Researcher: The target is a peptidase S9 prolyl oligopeptidase catalytic domain-containing protein from a Verrucomicrobiota bacterium, and the binder is a 73-residue minibinder.

Target sequence: MADLGTAGVADPKRIAAMGGSMGGFATLRALEMRPDLFACGVDEFGPADEAVSFRSSPSYWSNILARWRRRAGDADHDPEWNRKISPLYHVDAVRAPLLIGQGKNDPRVTLANADAMVAALHKAKRELTYVVYPDEGHGFARPENQFDFYGRVEEFLAKHLGGRAELWKKVAGSSAELK

Starting design: MTARELVDRELEEAKRFAREVGPEDSAFVYFFALAEAEEIAEEYGLDFREIIEEHADDGYNPDSPFRIVARRQ

Co-folded model of the target and the binder:
Amino acid sequence: MADLGTAGVADPKRIAAMGGSMGGFATLRALEMRPDLFACGVDEFGPADEAVSFRSSPSYWSNILARWRRRAGDADHDPEWNRKISPLYHVDAVRAPLLIGQGKNDPRVTLANADAMVAALHKAKRELTYVVYPDEGHGFARPENQFDFYGRVEEFLAKHLGGRAELWKKVAGSSAELK
Amino acid sequence: MTARELVDRELEEAKRFAREVGPEDSAFVYFFALAEAEEIAEEYGLDFREIIEEHADDGYNPDSPFRIVARRQ
Repeated sequence: MADLGTAGVADPKRIAAMGGSMGGFATLRALEMRPDLFACGVDEFGPADEAVSFRSSPSYWSNILARWRRRAGDADHDPEWNRKISPLYHVDAVRAPLLIGQGKNDPRVTLANADAMVAALHKAKRELTYVVYPDEGHGFARPENQFDFYGRVEEFLAKHLGGRAELWKKVAGSSAELK
Repeated sequence: MTARELVDRELEEAKRFAREVGPEDSAFVYFFALAEAEEIAEEYGLDFREIIEEHADDGYNPDSPFRIVARRQ
């Protein structure tokens, strides 16, 4: 006799969103705007509150910030618009699991920005894995940290999308702190 | 041209253009292309999940700033 699963086995979702920096922003927004479409998301140091990101950015980034304002709107001078577009204020819409990676010393998208998003996700009781790299800035520069995060992503994607992945093992020399 | 053919073309053109711009702009370009594709899919009764699965990457690529990933069985 075939041993079939019981009613309530979910149809497999085969899709994840992922990206870093503005791609992390896009990932968070995708999970918020289409909570039933994505099986999981991977956010690498994505801005969660655009107004905070604008105000905390170094002054030598002024040309980059001007481009963002033209494309995404003037979030740091329009609080209603900022709340509309920023992932931090739509956390209750997230249903899919998230993996978030963040450098502690990131001067572009600060640790406080990621911590605020993580706190909101925890308060909403959303499934979350949060990894912080105390010796990293914007982007993971050390090979040990790159391999550590890559392995976590592959394991995470295998868990939520299916397919094969090498067993993840802690990378010697990585500074990863699982929070 | 059918609505599905329009969506397929727009997504592939967005991916091509995203490769031509820098990483910050790349994420922006493709994200809005996906939003536009969803609007078309809703208007014409297309299956948006099926569409983005057909256009998805099949693995992690650290050089891609924003993408949709799907795994094959």

How does the binder sit?

Modeller: Every structure and outcome here is computed, with no experimental confirmation. The binder's strand pairs backbone to backbone with the target's R14, A16 and M18. Its second helix lies along the target's M22, A26, R29 and R34, and its third covers the target's I15 and L37.

Researcher: What does E38D do in the binder's second helix?

Modeller: The modelled interaction gets stronger. E38 both packs against the target's R34 and forms a salt bridge with it; the shorter aspartate keeps only the bridge. Small rearrangements elsewhere may matter, including new packing on the target's K13 and L161. D38 is carried forward.

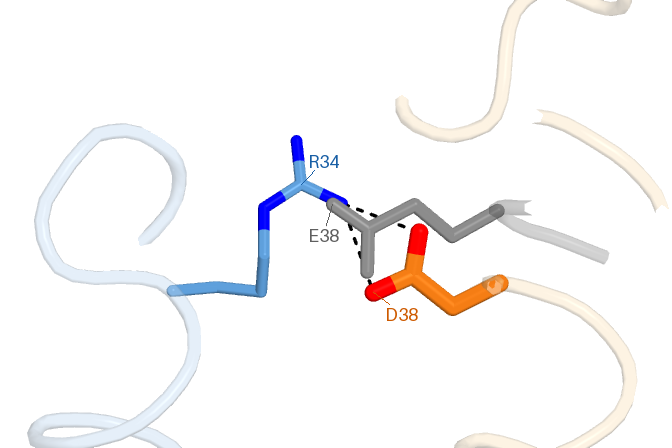
E38D beside the target's R34, with the old side chain gray, the new one orange and target residues blue. The close-ups each come from a single predicted structure, whose polar contacts are dashed; the discussion ignores those that don't recur across predictions.

Researcher: And E24T, V29I, F32Q and D38Y together, all in that helix?

Modeller: They are predicted to be very damaging, leaving no reliable pose. Beforehand, E24 touches the target's M22 and D38 pairs with its R34, while V29 and F32 make no lasting contact. Removing two acids could matter, but the four effects cannot be separated.

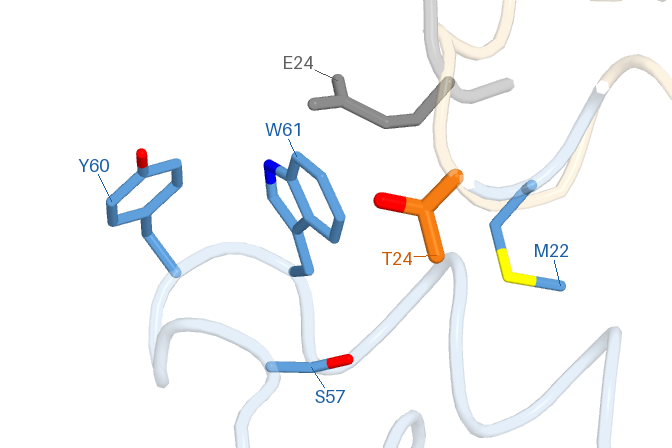
E24T with the target's M22, S57, Y60 and W61.

Researcher: What about D38E with A70E in the strand?

Modeller: That is expected to hurt badly, and the binder has no dependable placement. D38E merely restores the starting residue, which points to A70E. Alanine rests against the target's K13; glutamate may fit poorly there despite the complementary charge.

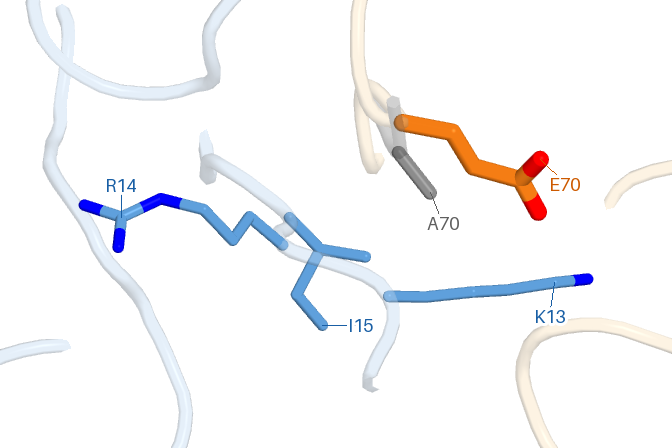
A70E near the target's K13, R14 and I15.

Researcher: How does R71N fare, further along the strand?

Modeller: The modelled interaction gets weaker. Arginine makes a backbone hydrogen bond with the target's R14, bonds to the backbone of G162 and packs on L161. Asparagine retains only the packing, and the pose shifts. Arginine's reach probably helps secure this end, so it stays.

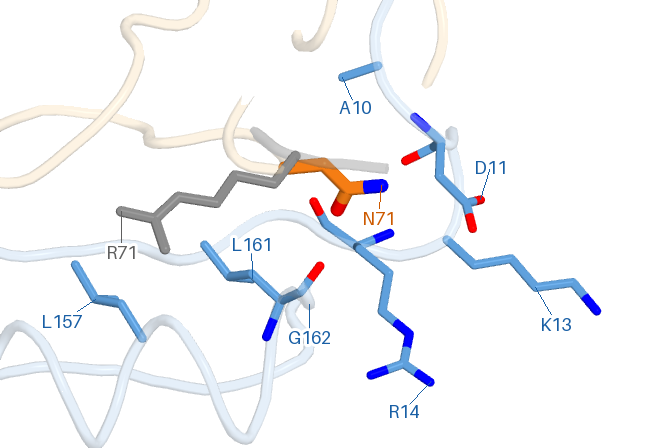
R71N among the target's K13, R14, L157, L161 and G162.

Researcher: What happens with F28I in the second helix and F66M in the strand?

Modeller: The pair is predicted to be severely damaging. F28 lies on the target's M22, and F66 on its A17, G23, A26 and T27. The new design has no credible pose. A flat ring may cover those small residues better than methionine, though either substitution could be responsible.

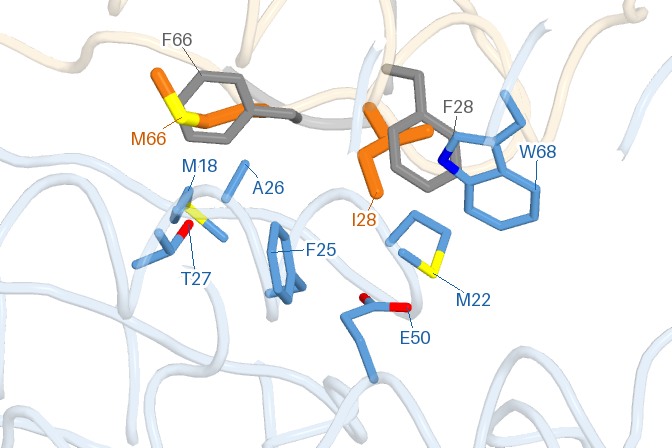
F66M and F28I with the target's M18, M22, F25, A26 and T27.

Researcher: And E24D with F28M, both in the second helix?

Modeller: The modelled interaction gets much stronger. Both old residues pack on the target's M22, as do their replacements. D24 adds hydrogen bonds to the target's S21 and the backbone of M22, while flexible M28 also reaches F25. A short acid seems suited to this helix opening, but the credit is shared. Both join the best design so far.

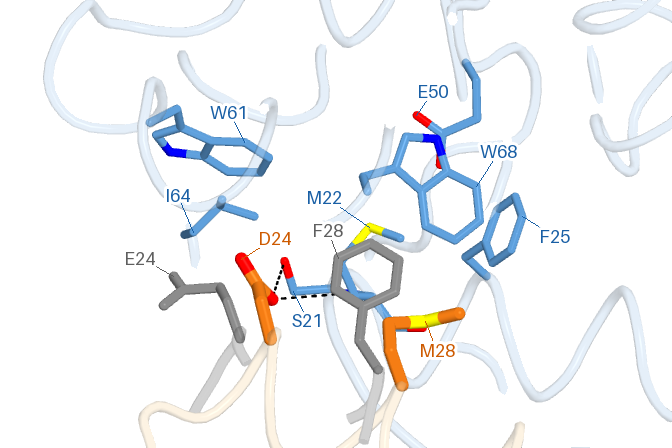
F28M and E24D with the target's S21, M22 and F25.

Researcher: What does A35L do in the same helix?

Modeller: It is predicted to be advantageous. Alanine has no stable contact, whereas leucine reaches the target's M33, plausibly burying more hydrophobic surface. The binder's R72 also gains a hydrogen bond to the backbone of the target's D11. L35 is kept.

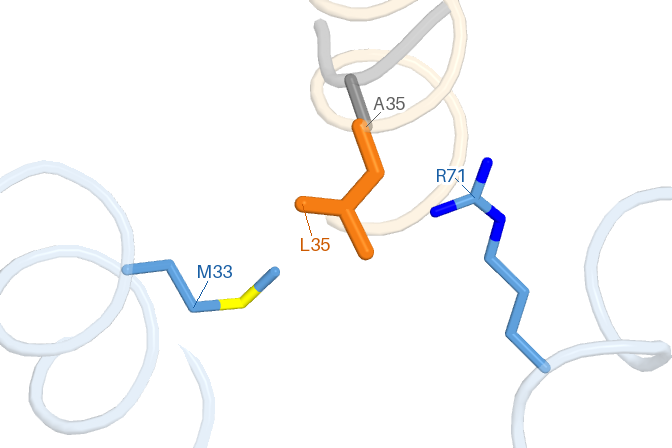
A35L beside the target's M33 and R71.

Researcher: How about F31D and D38N, also in that helix?

Modeller: Expect them to hurt greatly; the prediction cannot place the binder with confidence. F31 packs on the target's A26 and R29, and D38 pairs with its R34. The substitutions remove a hydrophobic ring and neutralize a salt-bridge partner, and either loss might be enough.

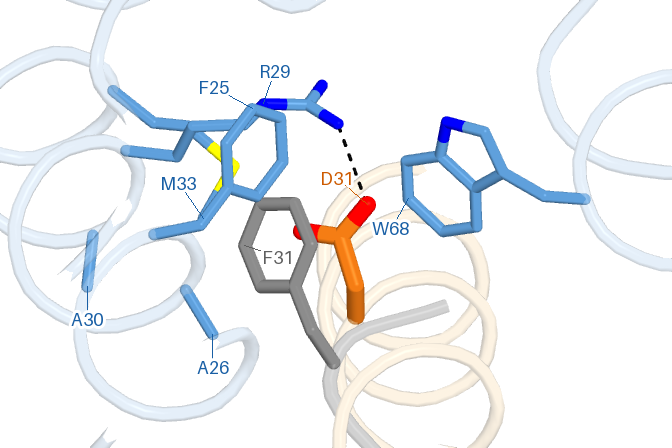
F31D among the target's F25, A26, R29, A30 and M33.

Researcher: And S64Y, in the loop before the strand?

Modeller: It is predicted to be tolerated, with essentially no change. Neither serine nor tyrosine touches the target consistently, and small gains and losses elsewhere appear to cancel. The best design so far keeps serine.

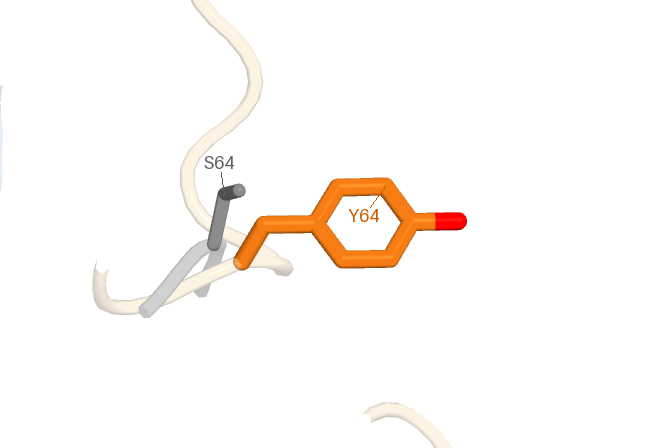
S64Y, with no target residue near enough to draw.

Researcher: What about F17S in the first helix, with Y60N, R72W and Q73Y in loops?

Modeller: Together they are predicted to be highly damaging, and no trustworthy pose remains. F17 has no regular target contact, but the binder's Y60 packs on the target's Y150, R72 engages D11 and K13, and Q73 holds R14 and L161. Two bulky aromatics may disrupt the polar tail, though no single cause stands out.

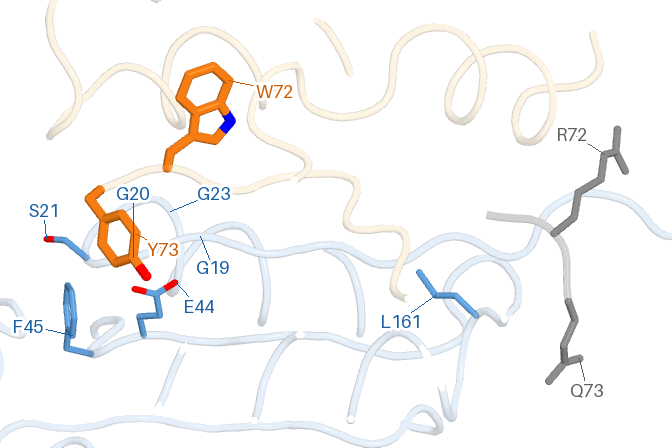
R72W and Q73Y, overlaid on the earlier pose, with the target's G19, G20, S21, E44 and L161.

Researcher: And R67I in the strand with R72I in the tail?

Modeller: The modelled interaction gets much weaker. I67 preserves arginine's backbone bond and packing with the target's M18. I72 still touches the target's K13, but its side chain cannot hydrogen-bond to the backbone of D11. The binder's M28 also loses the target's F54. These modest differences do not fully explain the drop.

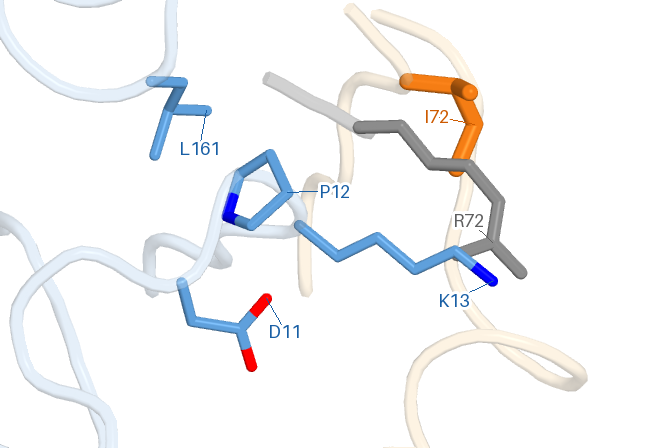
R72I near the target's D11, P12, K13 and L161.

Researcher: What does F17L do in the first helix?

Modeller: It is expected to be tolerated, leaving things about level. Unlike phenylalanine, leucine packs on the target's Y60, and the binder's F32 picks up the target's L65. Extra contacts bring no evident benefit here, so F17 stays.

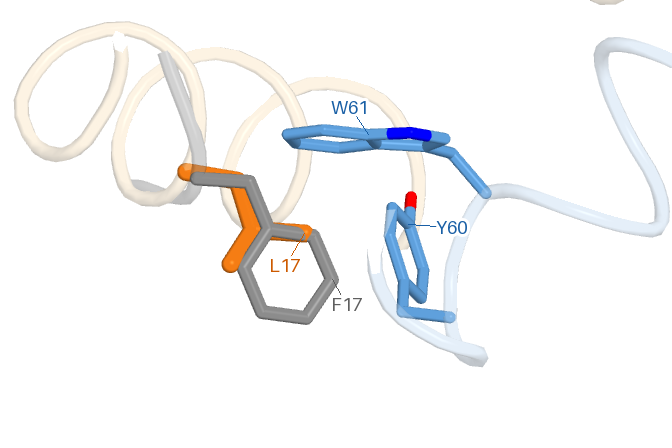
F17L near the target's Y60 and W61, with the old binder overlaid on the new pose.

Researcher: How do V29L and D38Y fare in the second helix?

Modeller: They are expected to hurt a great deal. L29 reaches the target's W61 and L65, which valine does not. Y38 packs on the target's R34 and hydrogen-bonds to it, but lacks aspartate's salt bridge. The binder's E39 also loses its bridge to the target's R71. Lost charge pairing may outweigh the added packing, though neither substitution is tested alone.

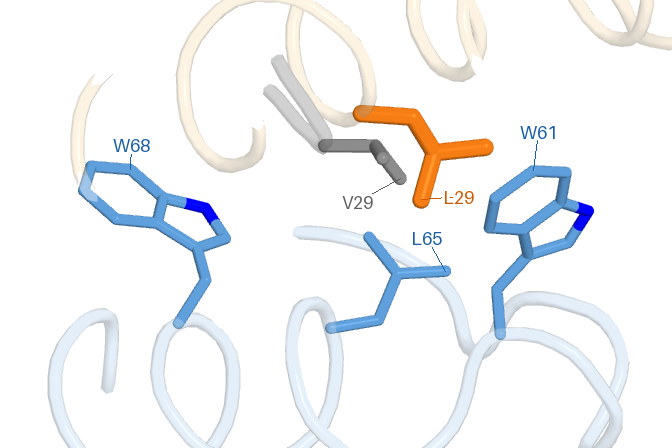
V29L beside the target's W61, L65 and W68.

Researcher: What about E36D in the second helix, Y60P in the loop, and R67N and V69I in the strand?

Modeller: This combination is expected to help. The binder's P60 packs on the target's M18, E154 and L157, where tyrosine touches Y150. I69 keeps valine's contacts and adds the target's L157. N67 gives up packing on M18 but retains the backbone bond, and position 36 only grazes the target with either acid. Better coverage of the hydrophobic patch is a plausible reason, and all four are carried forward as a group.

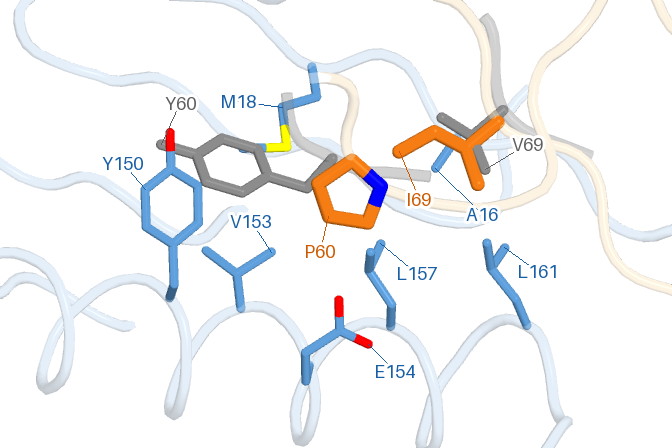
V69I and Y60P with the target's A16, M18, Y150, E154, L157 and L161.

Researcher: And E10F in the first helix, F31E and D36V in the second, and I69V in the strand?

Modeller: The modelled interaction gets far weaker. Position 10 stays clear of the target, and V36 loses a marginal contact. E31 still touches the target's A26 but swaps packing on R29 for a salt bridge, while V69 loses L157. The binder's D24 also drops both hydrogen bonds, and M28 leaves the target's F25. The new bridge apparently cannot compensate, but blame cannot be assigned to one substitution.

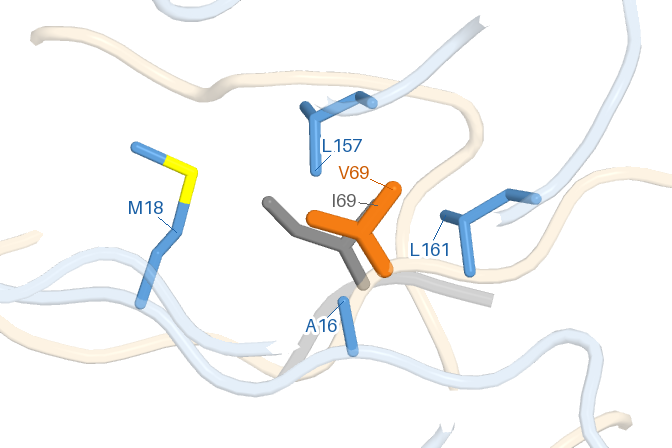
I69V with the target's A16, M18, L157 and L161.

Researcher: Which design is best overall?

Modeller: The one carrying E24D, F28M, A35L, E36D, E38D, Y60P, R67N and V69I. Its modelled interaction is much stronger than the starting design's, and its interface is confidently predicted.

Final design: MTARELVDRELEEAKRFAREVGPDDSAMVYFFALLDADEIAEEYGLDFREIIEEHADDGPNPDSPFNIIARRQ

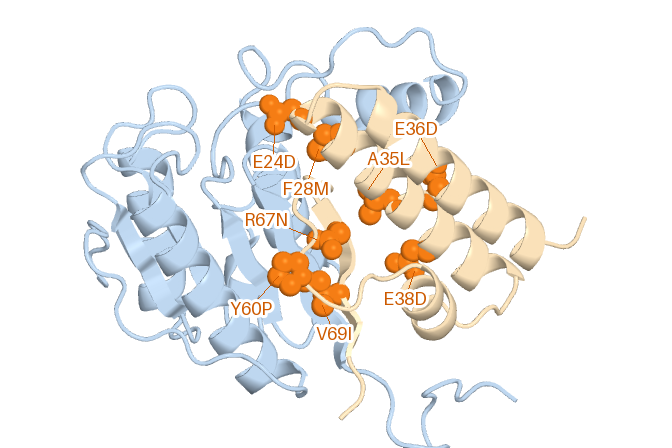
The whole final complex, with the target pale blue, the binder pale orange and side chains that differ from the start as orange spheres.

Researcher: So what does this target want from a binder?

Modeller: The predictions favor a strand paired with the target's R14, A16 and M18. On that strand, they favor small A70, long R71 and hydrophobic F66, I68 and I69, with P60 nearby covering the target's M18 and L157 and R72 reaching the backbone of its D11.

On the binder's second helix, they favor short acids at 24 and 38, facing the target's S21 and R34, with hydrophobic M28, F31 and L35 between them. The third helix keeps F48, R49 and I52 against the target's I15 and L37, though these positions are never varied.

The clearest things to avoid are asparagine at 71 and glutamate at 70. Designs that neutralize 38, put an acid at 31 or make 72 hydrophobic also fare poorly in the predictions, but always alongside other substitutions, so those warnings are less certain.